Client: One tyrosine in a loop of my target, an Acidobacteriota 6-carboxy-5,6,7,8-tetrahydropterin synthase, meets several residues of my 66-residue minibinder.

The target sequence: MFEVAYETTFCATHRLTRDGQPIEPNHGHDWRVEAVAAGRDLDGLGVVIDFEHLKKAVGEVAGRFHYGDLNSHPDLAGTSPSAEVVARYFFDEVRKGLGAEGRLLRRVRVWEAPGCSATYAE

The starting binder: SKEVLKEVKAYLESKGKYLGLAYFYDYFKKNPDKNSPKYKSFMKEIEEIAKKFGVTEEELFALLAQ

Consultant: That is the target's Tyr67, between His66 and Gly68. Your second helix lies across this loop and the neighbouring strands, and your third helix also reaches Tyr67. Every structure here is a prediction, and every effect on binding is a computational judgement of the modelled interface, not a measurement.

Client: What do S14D and K38Q do to the binder?

Consultant: Computed binding goes down. In the third helix, glutamine loses Lys38's salt bridge to target Asp30 and its packing on Cys11. Position 14, in the first helix, only grazes target Pro74 either way. Either substitution could be responsible.

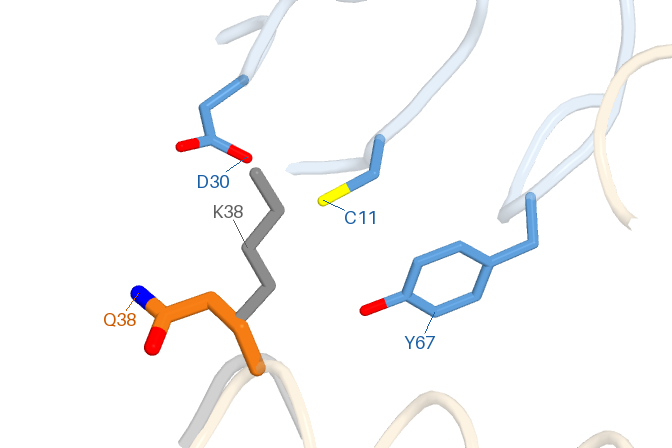
K38Q near target Cys11, Asp30 and Tyr67, with the old side chain gray, the new one orange and target residues blue. The close-ups each come from a single predicted structure, whose polar contacts are dashed; only those that persist from model to model count as bonds in the text.

Client: And Y23K, F24L and F28L, all in the second helix?

Consultant: Computed binding drops sharply, and the mutant has no reliable placement. Tyr23 normally rests on the target's Thr13, His27 and Gly28, hydrogen-bonding to the Gly28 backbone, while Phe24 covers Cys11, Ala12, Thr13 and Tyr67. Those broad rings probably suit the strand surface better than lysine and leucine. Binder Phe28 merely brushes Tyr67.

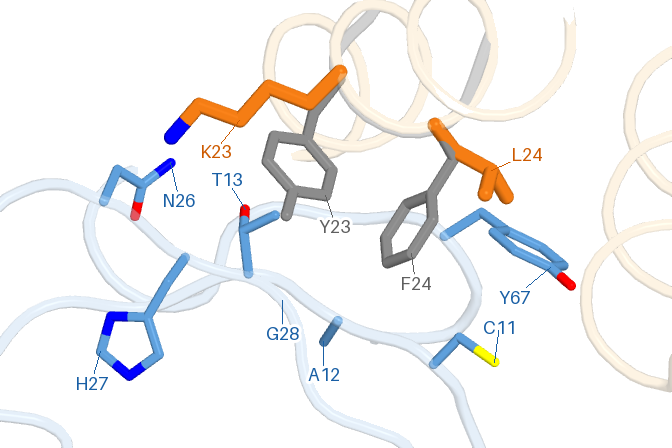
Y23K and F24L, overlaid on the earlier pose, near target Thr13, His27 and Tyr67.

Client: What about G16R with Y23R?

Consultant: Down goes computed binding, a long way, with no trustworthy pose. Gly16, in a binder loop, pairs backbone to backbone with target Asp69. Arginine may resist the shape glycine adopts there, or substitute poorly for Tyr23's ring.

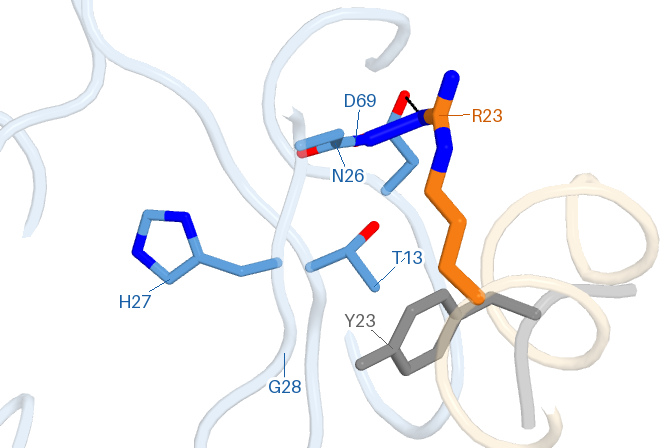
Y23R beside target Thr13, His27 and Gly28.

Client: G16K, G20Y and Y23A?

Consultant: Computed binding falls steeply, leaving the pose uncertain. Besides changing Gly16 and removing Tyr23's ring, this mutant adds bulk where second-helix Gly20 skims target Thr13 and the Tyr67 loop. Crowding is plausible.

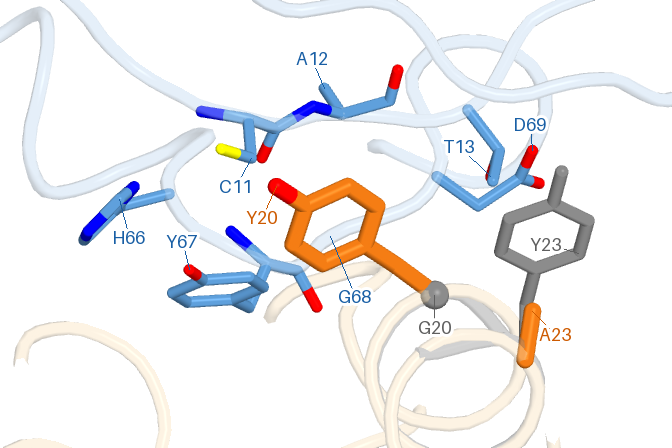
G20Y and Y23A, overlaid on the earlier pose, near target Thr13, Tyr67 and Asp69.

Client: Y23F, K38E and F42M?

Consultant: They take computed binding far down, and no dependable complex emerges. Phenylalanine lacks Tyr23's hydrogen-bonding hydroxyl, glutamate brings a like charge toward target Asp30, and methionine replaces a third-helix ring that lay against Tyr67. Their shares cannot be separated.

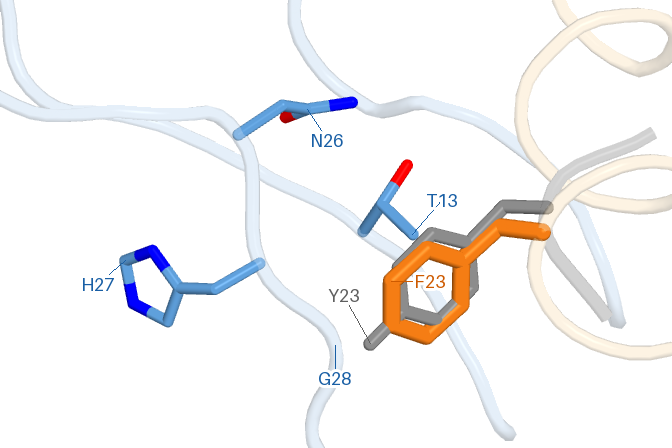
Y23F beside target Thr13, His27 and Gly28.

Client: How about K15I and L19A?

Consultant: Computed binding goes up, making this the working design. First-helix Ile15 grazes target Arg64, His73 and Pro74, as lysine did, and second-helix Ala19 still sits against Asp69. Binder Lys17 gains packing on target Gly68, while Leu21 loses its packing on Tyr67. These shifts do not clearly explain the gain.

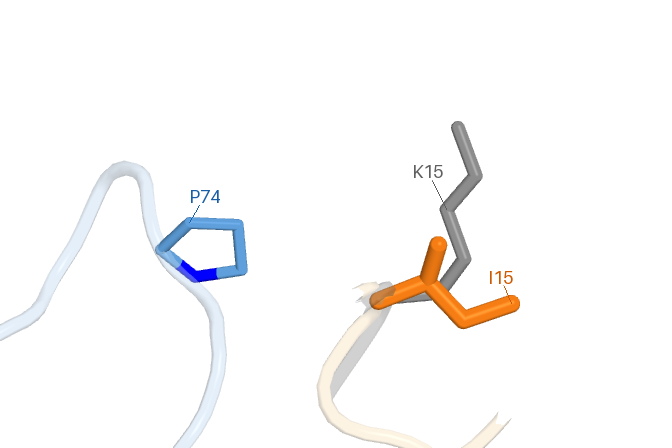
K15I near target Pro74.

Client: On that background, K17M and F42I?

Consultant: Computed binding goes down heavily. Lys17, in the second helix, hydrogen-bonds to the backbone of target Gly63 and His66; methionine cannot, and leans on Tyr67 instead. Ile42 still packs on Tyr67, so the lost amine is the likelier cause, though it is not isolated.

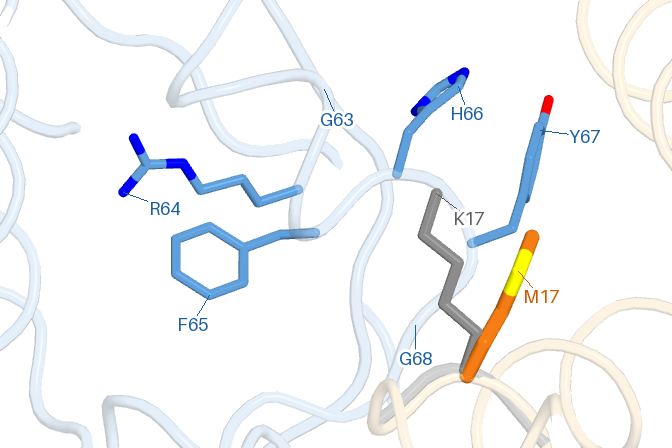
K17M among target Gly63, His66 and Tyr67.

Client: S41A and E45K, in the third helix?

Consultant: This pair lowers computed binding. Alanine gives up Ser41's hydrogen bond to target His66, and Lys45 loses glutamate's slight contact with His66 and Tyr67. Binder Lys17 also slips off Gly68. The histidine may favor a polar partner.

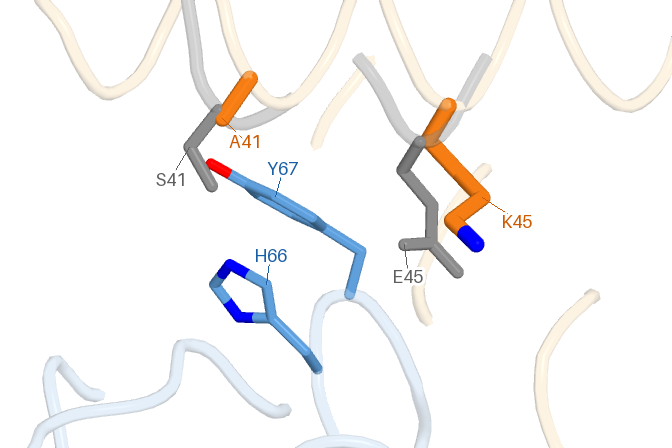
S41A and E45K by target His66 and Tyr67.

Client: K38G with E45Q?

Consultant: Computed binding is about level, so the working design stays. Glycine loses the contacts with target Asp30 and Cys11 but keeps the backbone hydrogen bond to Tyr67. Gln45 gains one to the His66 backbone. Either that compensates, or the salt bridge contributes little.

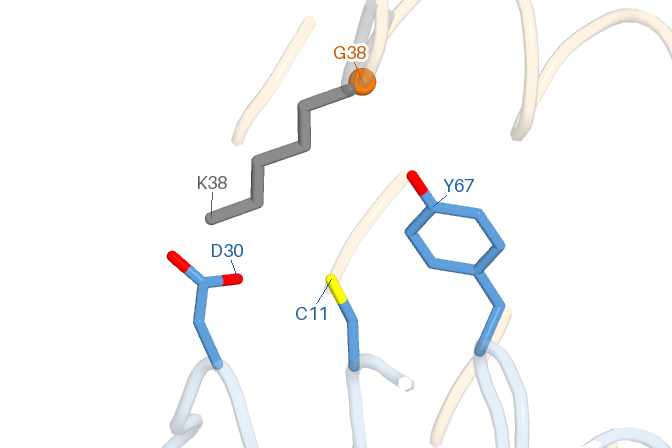
K38G near target Cys11, Asp30 and Tyr67.

Client: G16E, K17E and Y27E?

Consultant: Computed binding plunges, and the placement is unreliable. Glutamate at 16 could repel target Asp69, and at 17 it cannot donate lysine's hydrogen bonds to the target backbone. Binder Tyr27, in the second helix, had no lasting contact.

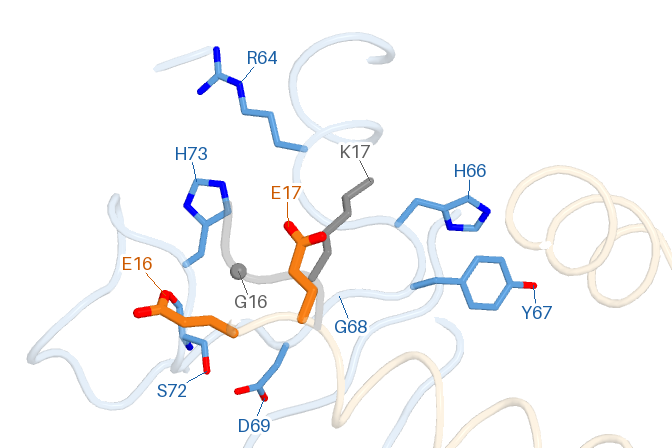
G16E and K17E near target Arg64, His66 and Asp69.

Client: I15L, A19P and F28N?

Consultant: There is a large fall in computed binding, with no settled pose. Proline lacks a backbone NH and may distort the second helix where Ala19 meets target Asp69. Binder positions 15 and 28 made only glancing contacts, but could still contribute.

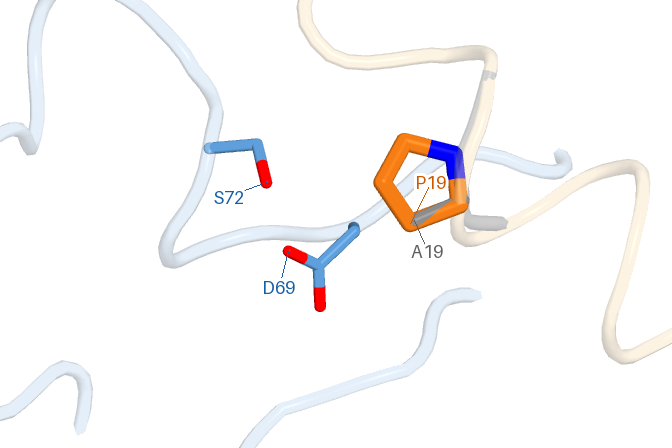
A19P beside target Asp69 and Ser72.

Client: And I15L with F24I?

Consultant: Computed binding goes far down, without a credible pose. Branched isoleucine probably cannot span the target's strand and Tyr67 as Phe24's flat ring does, although I15L remains a possible cause.

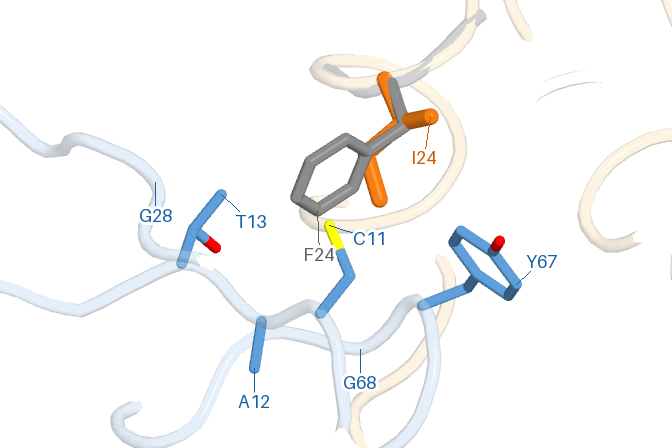
F24I against target Cys11, Ala12, Thr13 and Tyr67.

Client: S41D and F61L?

Consultant: Computed binding rises, and this mutant becomes the working design. Where serine hydrogen-bonded only to target His66, Asp41 bonds to Tyr67 as well and packs against it. Binder Leu21, Phe42 and Glu45 also gain contacts with Tyr67, while Lys17 and Lys38 lose some packing. Position 61, in the fourth helix, has no steady target contact, so I suspect the carboxylate, which can accept hydrogen bonds from both rings.

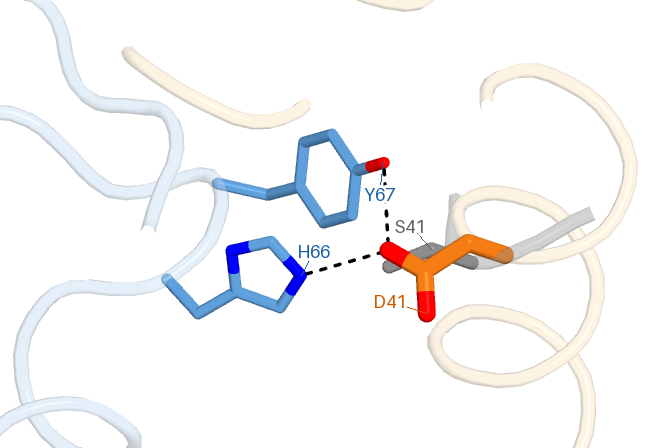
S41D with target His66 and Tyr67.

Client: From there, G20A and F42L?

Consultant: Computed binding goes down markedly. Ala20 presses on target Thr13, Tyr67, Gly68 and Asp69, which glycine only skimmed. Leu42 still packs on Tyr67, but binder positions 21, 41 and 42 lose their hydrogen bonds to it, and Lys17 trades its Gly63 bond for one to Tyr67. Despite added packing, even a methyl group may wedge the surfaces out of register, though F42L could share the blame.

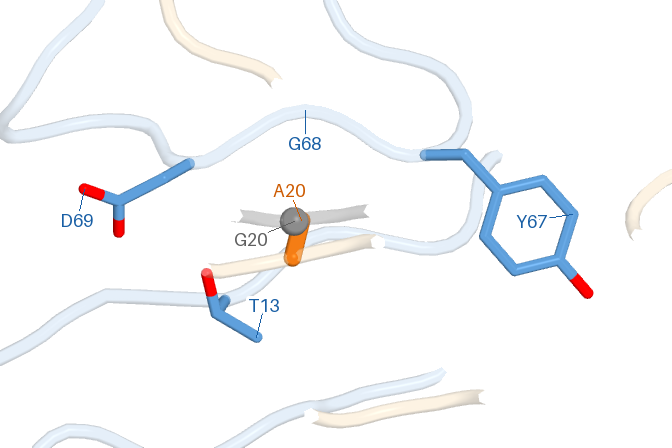
G20A against target Thr13, Tyr67, Gly68 and Asp69.

Client: K29R, K38H and E45M?

Consultant: Up goes computed binding, giving a new working design. Met45 packs on target His66 as well as Tyr67, and its flexible, nonpolar chain plausibly suits both rings. His38 drops the Asp30 salt bridge but keeps the backbone bond to Tyr67. Second-helix Arg29 makes no stable contact, and binder Leu21, Asp41 and Phe42 each give up a Tyr67 interaction. No single substitution can take the credit.

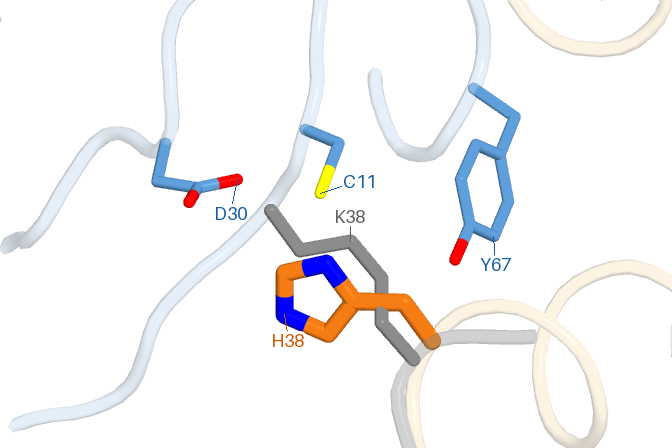
K38H near target Cys11, Asp30 and Tyr67.

Client: K17S and F24T?

Consultant: Computed binding sinks a long way, and the pose becomes doubtful. Serine is probably too short to reach the backbone of target Gly63 and His66, and threonine too small to cover Phe24's patch.

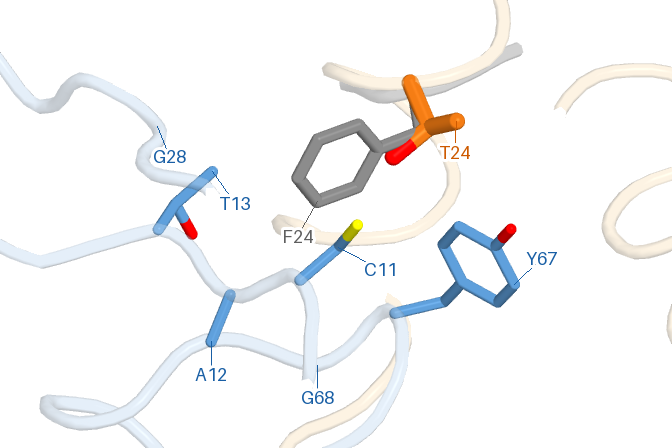
F24T near target Cys11, Ala12, Thr13 and Tyr67.

Client: D41S and L61F?

Consultant: With these reversions, computed binding goes down. Ser41 keeps the hydrogen bond to target His66 but only packs on Tyr67, and binder Lys17 regains Gly68. That again points to aspartate, although position 61 changes alongside it.

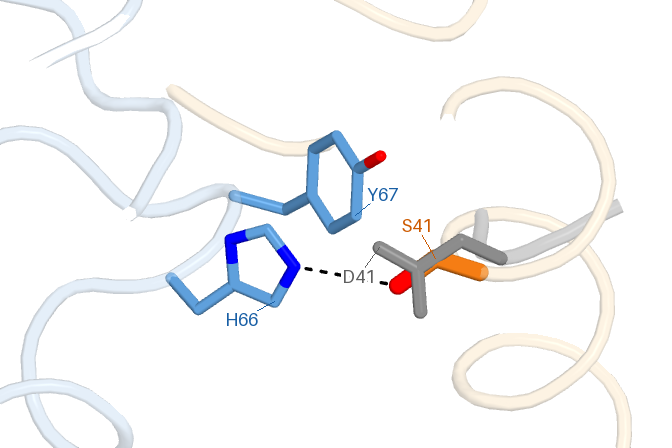
D41S with target His66 and Tyr67.

Client: Which design comes out best overall?

Consultant: The working design carrying K15I, L19A, K29R, K38H, S41D, E45M and F61L. Its computed binding is far above the start's, and its interface is predicted with confidence.

Its sequence: SKEVLKEVKAYLESIGKYAGLAYFYDYFRKNPDKNSPHYKDFMKMIEEIAKKFGVTEEELLALLAQ

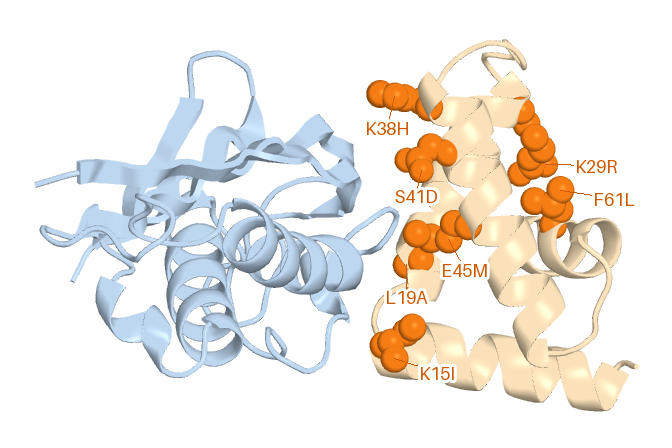
The final complex, with the target pale blue, the binder pale orange and side chains that differ from the start as orange spheres.

Client: So what does this target want from a binder?

Consultant: The predictions favor surrounding its Tyr67, with binder Phe24 and Phe42 against the ring, backbone hydrogen bonds from positions 21 and 38, an acceptor such as Asp41 shared with His66, and a nonpolar chain such as Met45 over both. They favor Tyr23 on the target's strands, Lys17's long donor reaching the Gly63 and His66 backbone, and glycines at 16 and 20 beside the loop. The salt bridge to target Asp30 looks dispensable.

They disfavor replacing the binder's rings at 23, 24 and 42, bulk at 20, proline at 19 and acids at 16 and 17. Since substitutions always came in groups, each preference remains an inference.